Designing a nanobody against a cyanobacterial enhanced intracellular survival domain

A phenylalanine closes the target chain, directly after another, and this aromatic pair lies at a site made of short helical stretches and loops. The target was an enhanced intracellular survival protein domain-containing protein from Cyanophyceae, possibly a single domain of it, and the binder was a nanobody (VHH). Nothing was measured in a laboratory: every structure was computed, and each effect was judged from the predicted interface.

The target sequence was: MSVEKALSARGYPSGIESELHLEVHDDLLEANRGKFILSVANGRGEVTRGGRGEMKLDVRGLAPLYTNLFTPQQLQQSGYLQATEIAIATATALFANSSPWMPDFF

The starting nanobody sequence was: QVQLQESGGGLVQAGGSLRLSCAASGNSFEVLLMGWYRQAPGKERELVAGIKKPGGTKYADSVKGRFTISRDNAKNTVYLQMNSLKPEDTAVYYCAVLVLSYEDPLDLETYWGQGTQVTVSS

Structure prediction before any mutation:
């Protein structure tokens, strides 16, 4: 699994058109490091490298984020995520109405 | 790799209590979510209770007020206190944990216990 595949393989709310600018830190795996732009439109996400890095994530926060296991705010409180208020709000909206396949999770 | 050790099942009379335990062990991992599922003969497996890190609990409606889930983060252990047991609670109870491996952090992985029988006689 790559950052690009993880974020683009899931669906997003169909009424949202926005970008989320991520910067991922990984002490172990270079392939996960760097800046990414998640561009959401028409219920789909496309991921490219680059962007402003407005949401800074430890890689251990990434899967909990895109699976909606933890909210962006919970991840920030846990120290896995640091972001602007706008980026927090954007990510919360993008992932909160998602139904990734995670049956039997809360 | 994570290993689960379950304990605490058995036979009990209606109105009685049991406490289930499940401990997760291994290297280079973090347990994000722990829970208990059960499967009665002829029925599908169902969530009984779950607890996640950071806090937050969920219970099946059929067990609310009778069962309590808790965790000891230092031991990576989840407990299910089952009070006021009824014959319809009879099932195999499975511990499940959702794990983040530091070496493969993009793919969360679920580990299941082998199950422990709980039998509640009338």
């Amino acid at each position: 699994m790559s950052v690009e595949k993880a974020l683009s393989a899931r669906g997003y709310p169909s009424g949202i058109e926005s970008e989320l600018h991520l910067e991922v830190h990984d002490d172990l795996l270079e392939a996960n490091r760097g800046k990414f732009i998640l561009s959401v439109a028409n219920g789909r996400g496309e991921v490219t490298r680059g962007g402003r890095g407005e949401m800074k994530l430890d890689v251990r926060g990434l899967a909990p984020l895109y699976t909606n296991l933890f909210t962006p705010q919970q991840l920030q409180q846990s120290g896995y995520l640091q972001a602007t208020e706008i980026a927090i709000a954007t990510a919360t909206a993008l992932f909160a109405n998602s139904s990734p396949w995670m049956p039997d999770f809360f | 790799q994570v290993q689960l050790q379950e304990s605490g099942g058995g036979l009990v009379q209606a109105g009685g209590s049991l406490r289930l335990s499940c401990a997760a062990s291994g290297n280079s991992f973090e347990v994000l979510l722990m829970g208990w599922y059960r499967q009665a003969p002829g029925k599908e497996r169902e969530l009984v209770a779950g607890i996640k890190k950071p806090g937050g609990t969920k219970y099946a409606d059929s067990v609310k007020g009778r069962f309590t889930i808790s965790r000891d983060n230092a031991k990576n252990t989840v407990y299910l206190q089952m009070n006021s047991l009824k014959p319809e609670d009879t099932a195999v109870y499975y511990c499940a944990v959702l794990v983040l491996s530091y070496e493969d952090p993009l793919d969360l992985e679920t580990y299941w216990g082998q199950g422990t029988q709980v039998t509640v006689s009338s």

Residues are numbered sequentially along each chain, without an antibody numbering scheme. In the starting model, the binder's CDR1 and CDR2 loops lay against target Leu69, Phe70, Tyr80 and the terminal Phe105 and Phe106. CDR3 reached across the helical residues from target Val59 to Tyr66 and on to the target's N-terminus. Each variant carried one substitution in the binder and was compared with the current lead, the best design up to that point.

Relative to the starting design, Leu106→Phe in CDR3 made the nanobody a poorer predicted binder. The leucine had packed against target Met1, Ser2, Val3 and Leu62, while its backbone hydrogen-bonded to target Tyr66. Phenylalanine kept all of this and also reached target Ala6 and Asn32. Elsewhere, binder Lys58 gained a salt bridge to target Asp104, and binder Leu100 lost contact with target Pro64. The larger ring may have shifted the loop unfavorably, but the contacts gave no clear explanation, and touching more of the target was evidently not enough. Leucine was retained.

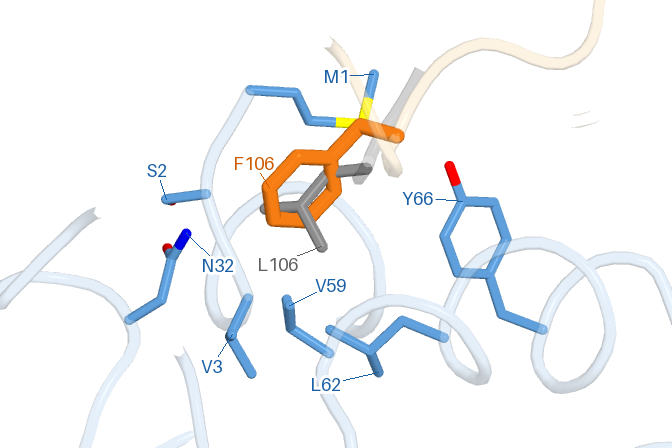
Leu106→Phe is shown near target Met1, Val3, Leu62 and Tyr66, with the old side chain in gray, the new one in orange and target residues in blue. The close-ups each come from a single predicted structure, whose polar contacts are dashed; the discussion ignores those that don't recur across predictions.

For Leu98→Gln, also in CDR3, the prediction was much worse binding. Leucine had rested on target Leu69 and Phe105, whereas glutamine only grazed Leu69. An amide is costly to remove from water unless it finds hydrogen-bonding partners, and these hydrocarbon side chains offered none, which probably accounted for the loss. The variant was set aside.

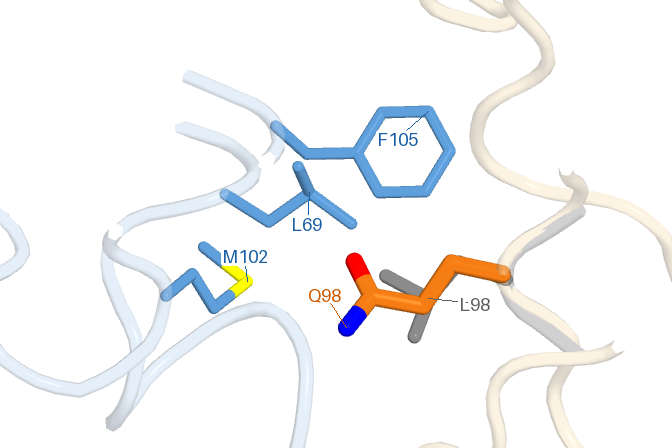
Leu98→Gln is shown with target Leu69, Met102 and Phe105.

Introduced into CDR1, Leu33→Ala produced essentially no net change in modelled binding. Leucine had touched both target Phe105 and Phe106, and alanine reached only Phe106. Meanwhile, binder Tyr37 gained a hydrogen bond to the backbone of target Phe105, and binder Lys52 came to pack on target Leu69. Either these contacts made up the difference or the leucine had contributed little. With no advantage to the change, the starting design remained the current lead.

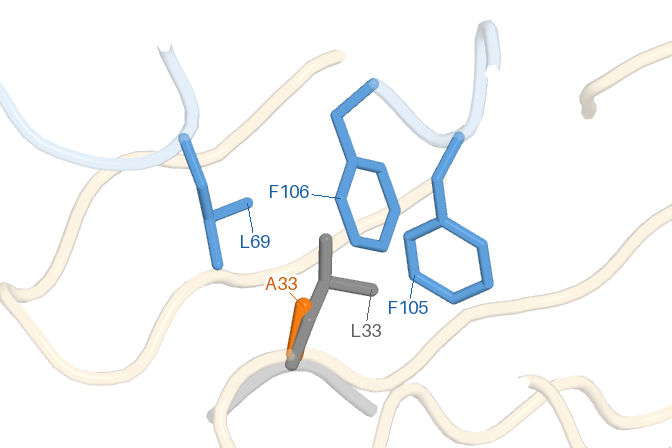
Leu33→Ala is shown with target Leu69, Phe105 and Phe106.

As a result of Lys52→Phe in CDR2, predicted affinity fell sharply. Lysine had done two jobs, hydrogen-bonding to the backbone of target Leu69 and packing on target Phe106. Phenylalanine, which has no side-chain donor, lay against target Phe70 and Trp101 instead. Binder Pro105 gained contact with target Arg60, but binder Leu33 and Leu98 both lost target Phe105, and binder Lys58 lost target Phe106. The ring thus seemed to sacrifice a polar anchor and loosen the hold on the target's C-terminus. Lysine stayed.

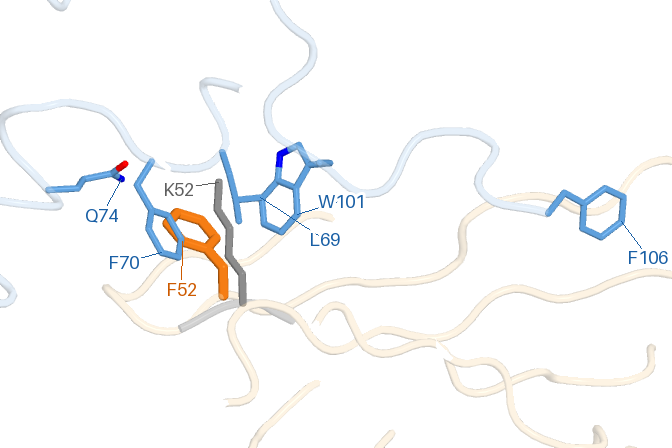
Lys52→Phe is shown with target Leu69, Phe70, Trp101 and Phe106.

Compared with the current lead, Tyr102→Phe in CDR3 gave a roughly equivalent binder in the model. Both rings packed on target Arg60, as aromatic side chains often do against arginine's flat guanidinium group and aliphatic stem. The tyrosine hydroxyl therefore appeared dispensable, although removing it gained nothing and the substitution was not kept.

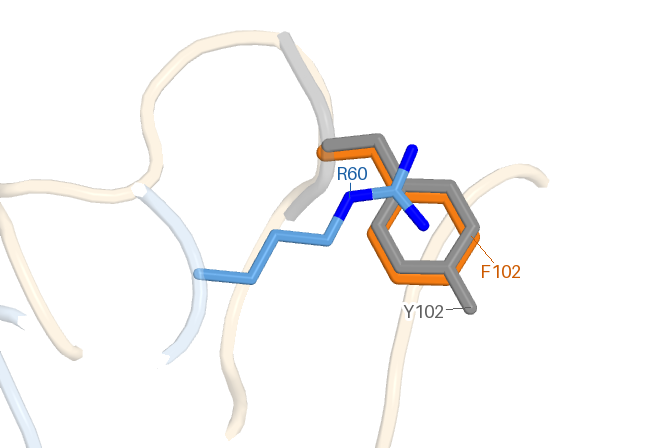
Tyr102→Phe is shown beside target Arg60.

For Pro54→Trp in CDR2, the prediction was better binding. Proline had touched only target Phe70. Tryptophan kept that contact and extended to target Leu75 and Ser78, in a neighboring helix, and to Tyr80. Binder Lys52 also gained packing on target Leu69, while binder Leu98 lost it. The broad indole ring probably helped by covering a largely nonpolar surface beyond the reach of proline. This variant became the current lead.

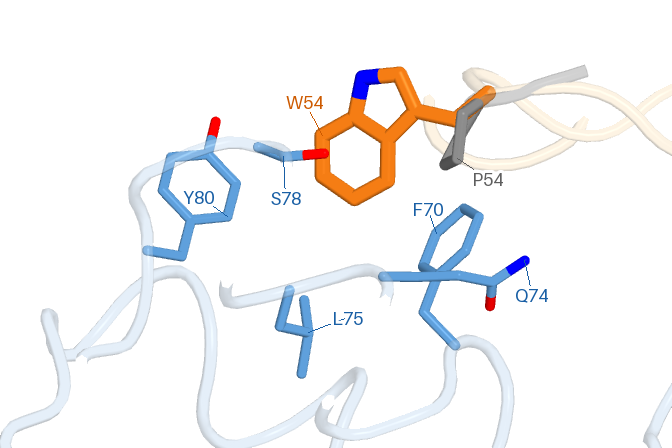
Pro54→Trp is shown with target Phe70, Leu75, Ser78 and Tyr80.

Introduced into this new lead, Leu32→Ser in CDR1 produced a large loss in predicted binding. Leucine had packed against target Leu69 and Phe70. With serine, the nanobody could not be placed reliably on the target, so no new contacts could be assigned. A small polar side chain would leave this hydrophobic patch uncovered, suggesting that the arrangement of the whole complex depended on it. The variant was discarded.

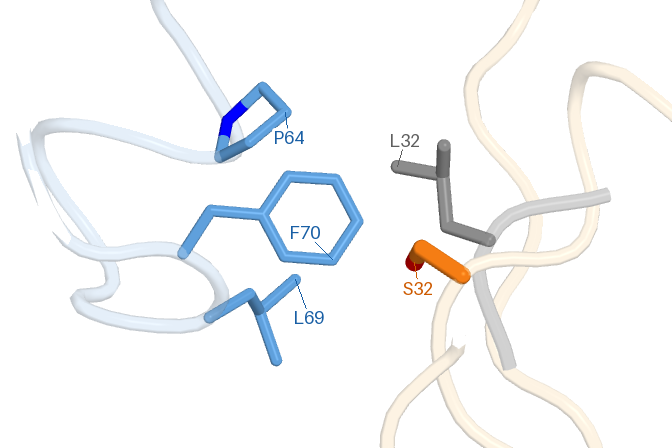
Leu32→Ser is shown with target Pro64, Leu69 and Phe70.

With Thr110→Asn in CDR3, computed affinity held about level. Threonine had packed on target Phe106 in the current lead. Asparagine did the same and added a hydrogen bond to the backbone of target Phe105. Such a bond may merely replace one made to water, which could explain why it brought no clear benefit. Threonine was retained.

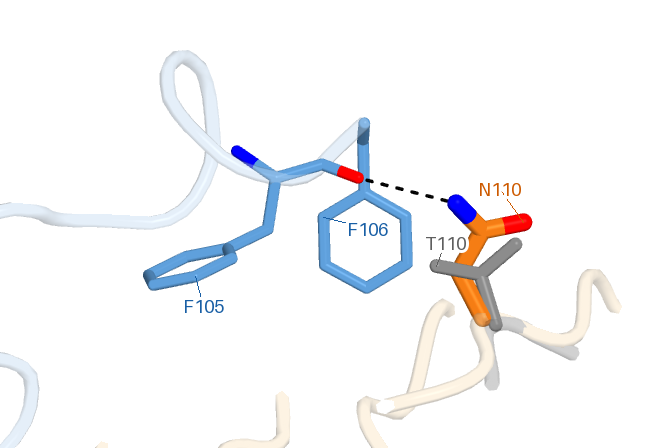
Thr110→Asn is shown with target Phe105 and Phe106.

Relative to the current lead, Leu32→Asp made the nanobody a far poorer predicted binder. Once again, leucine's packing on target Leu69 and Phe70 gave way to a complex too uncertain to interpret. Aspartate resembles leucine in its branching, but its charge is poorly suited to burial against hydrocarbon. Together with the serine variant, this pointed to a need for nonpolar bulk at this position, and the lead was unchanged.

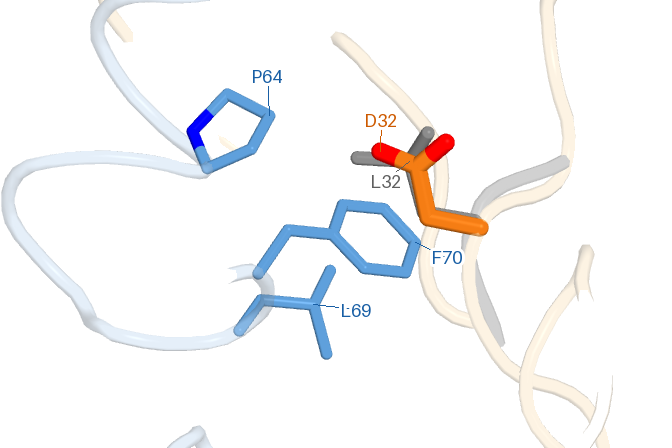
Leu32→Asp is shown with target Pro64, Leu69 and Phe70.

For Leu100→Asp in CDR3, the expectation was much worse binding. Leucine had packed on target Arg60 and Pro64, and aspartate made only glancing contact with them. Binder Leu32 picked up target Pro64 and binder Pro105 picked up target Arg60, while binder Lys52 lost its packing on target Leu69. An acid beside an arginine might look attractive, but no salt bridge appeared. This arginine seemed to serve mainly as a packing surface, and leucine stayed.

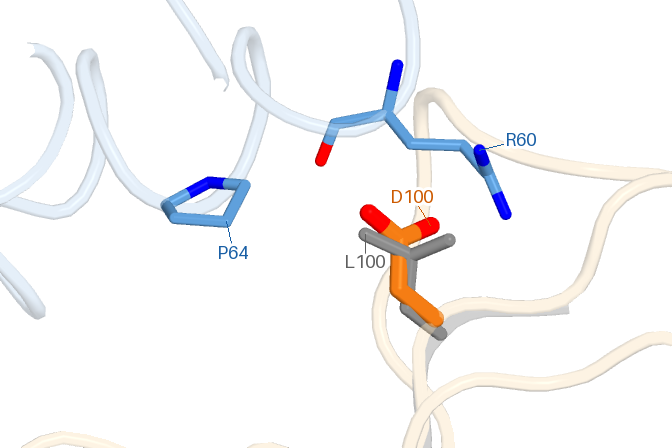
Leu100→Asp is shown with target Arg60 and Pro64.

Introduced into the current lead, Leu32→Phe produced a gain in modelled binding. Phenylalanine preserved leucine's contacts with target Leu69 and Phe70 and added target Pro64 and Tyr80. Binder Leu100 gave up Pro64, and binder Leu106 exchanged target Leu62 for target Asn32. The patch that had not tolerated serine or aspartate apparently had room for a larger hydrophobic group, which bridged the helix and the adjacent loops. This variant, carrying both Phe32 and Trp54, became the current lead.

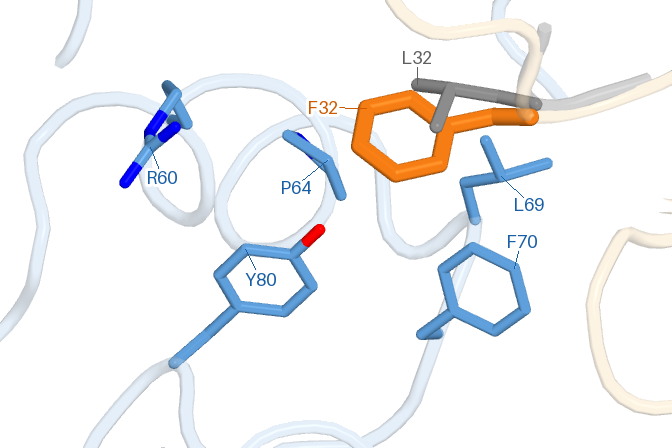
Leu32→Phe is shown with target Pro64, Leu69, Phe70 and Tyr80.

As a result of Tyr102→Thr, predicted affinity decreased. Tyrosine had lain against target Arg60, but threonine made no persistent contact with the target. Binder Asp104 gained a hydrogen bond to the backbone of target Met1, and binder Leu106 moved from target Asn32 back to Leu62. Since phenylalanine had been tolerated here, the loss was more plausibly due to the missing ring than to any change in hydrogen bonding. Tyrosine was kept.

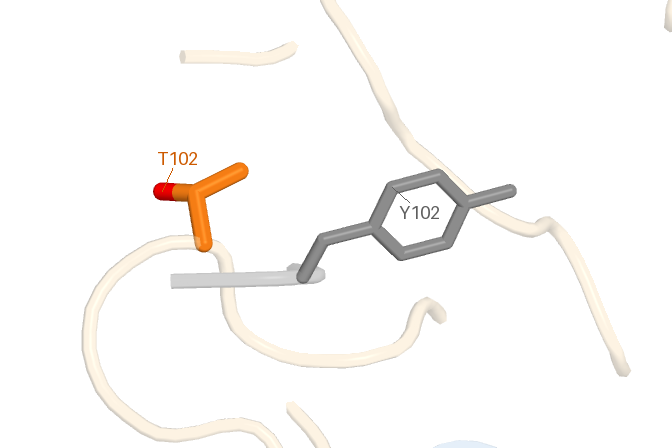
Tyr102→Thr is shown with the old binder superimposed on the new pose and no target residue near enough to be drawn.

Compared with the current lead, Leu33→Val gave a binder of about the same predicted strength. Valine maintained leucine's packing on target Phe105 and Phe106 and also touched target Leu69. As with alanine, the size of this side chain seemed to matter little, and the substitution was not carried forward.

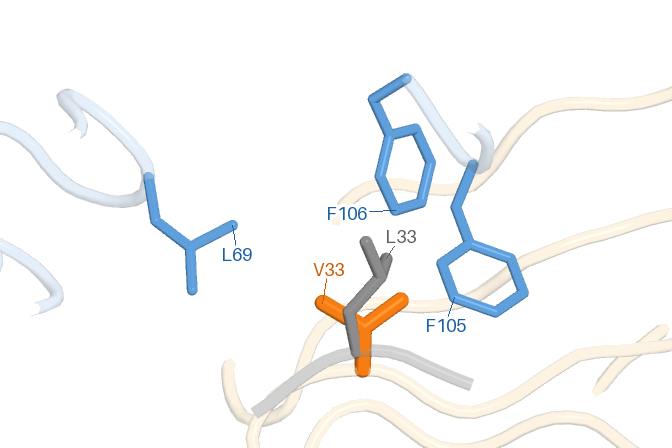
Leu33→Val is shown with target Leu69, Phe105 and Phe106.

For Leu98→Phe, the prediction was much worse binding. In the current lead, leucine packed on target Leu69 and Met102, whereas phenylalanine touched only Leu69. Binder Leu106 again traded target Asn32 for Leu62. Glutamine had also fared badly here, so neither similar size nor hydrophobicity alone sufficed. The position probably required a nonpolar side chain with leucine's compact, branched shape, and leucine remained.

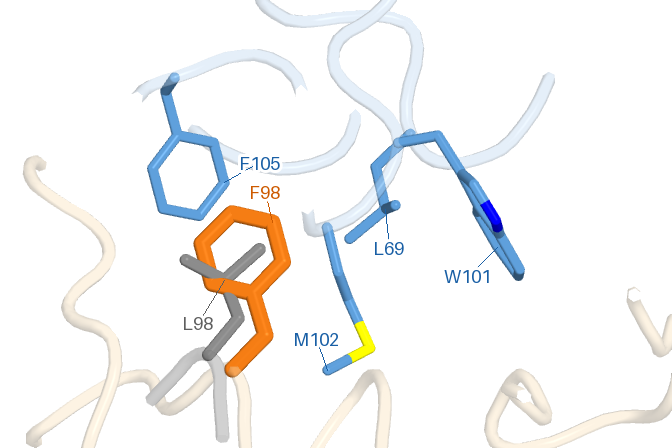
Leu98→Phe is shown with target Leu69, Trp101, Met102 and Phe105.

Introduced into the current lead, Leu33→Tyr produced no appreciable change in computed binding. Tyrosine kept leucine's contact with target Phe105 but lost that with Phe106. Small, branched and aromatic residues had now all been accommodated, suggesting a permissive position despite its closeness to the terminal phenylalanines. The lead stood.

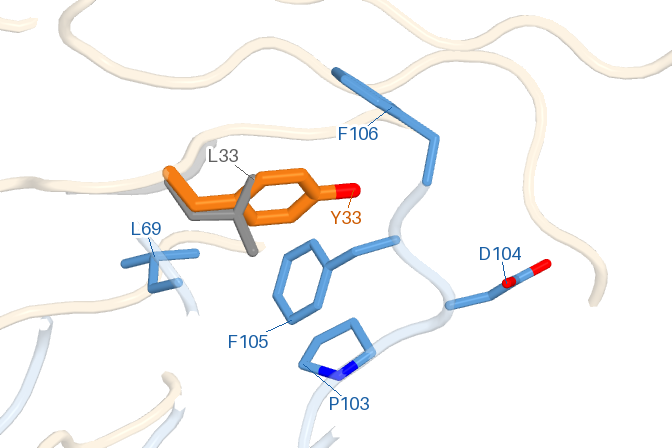
Leu33→Tyr is shown with target Asp104, Phe105 and Phe106.

With Tyr102→Lys, expected affinity declined. The ring's packing on target Arg60 disappeared, lysine found no lasting partner, and binder Leu106 once more shifted from target Asn32 to Leu62. Charge repulsion by the arginine may have contributed, but neutral threonine had also been worse, so loss of the aromatic face was the simpler explanation. The variant was not adopted.

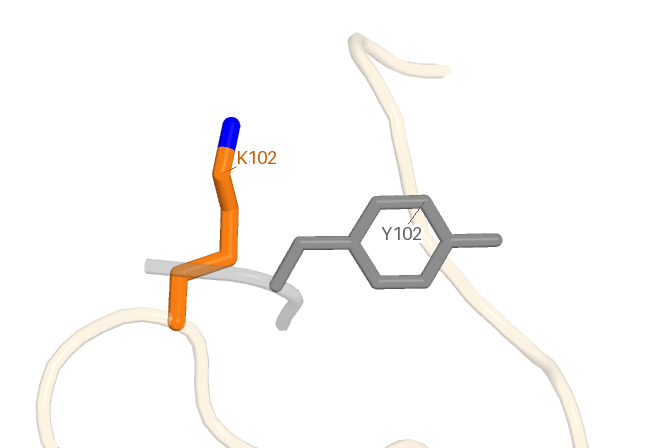
Tyr102→Lys is shown with the old binder overlaid on the new pose and no target residue close enough to appear.

The best design overall combined Pro54→Trp and Leu32→Phe. Its interface was modelled with confidence, and it was predicted to bind far better than the starting nanobody.

Its sequence was: QVQLQESGGGLVQAGGSLRLSCAASGNSFEVFLMGWYRQAPGKERELVAGIKKWGGTKYADSVKGRFTISRDNAKNTVYLQMNSLKPEDTAVYYCAVLVLSYEDPLDLETYWGQGTQVTVSS

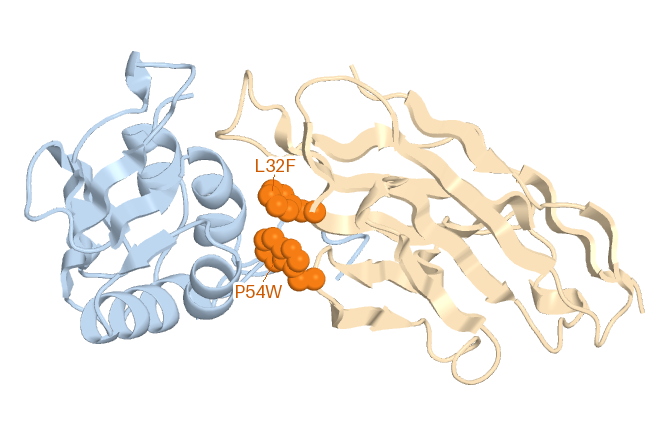
The whole final complex is shown with the target in pale blue, the binder in pale orange and the side chains that differ from the start as orange spheres.

Taken together, the predictions favored broad hydrophobic coverage of target Pro64, Leu69, Phe70, Leu75 and Tyr80, supplied by phenylalanine at binder position 32 and tryptophan at 54. Around that core, they favored binder Lys52 for its hydrogen bond to the backbone of target Leu69, and binder Leu98 for its fit against target Leu69 and Met102. Target Arg60 was best met by packing, from leucine at binder position 100 and an aromatic ring at 102, while leucine at binder position 106 suited the target's N-terminus. Binder positions 33 and 110, beside the terminal phenylalanines, accepted the changes tried without benefit. The models argued against polar or charged replacements at binder positions 32, 98 and 100, against removing the ring at 102, and against phenylalanine at 52, 98 or 106. Added bulk was favored only where it extended over the nonpolar surface around target Phe70 and Tyr80.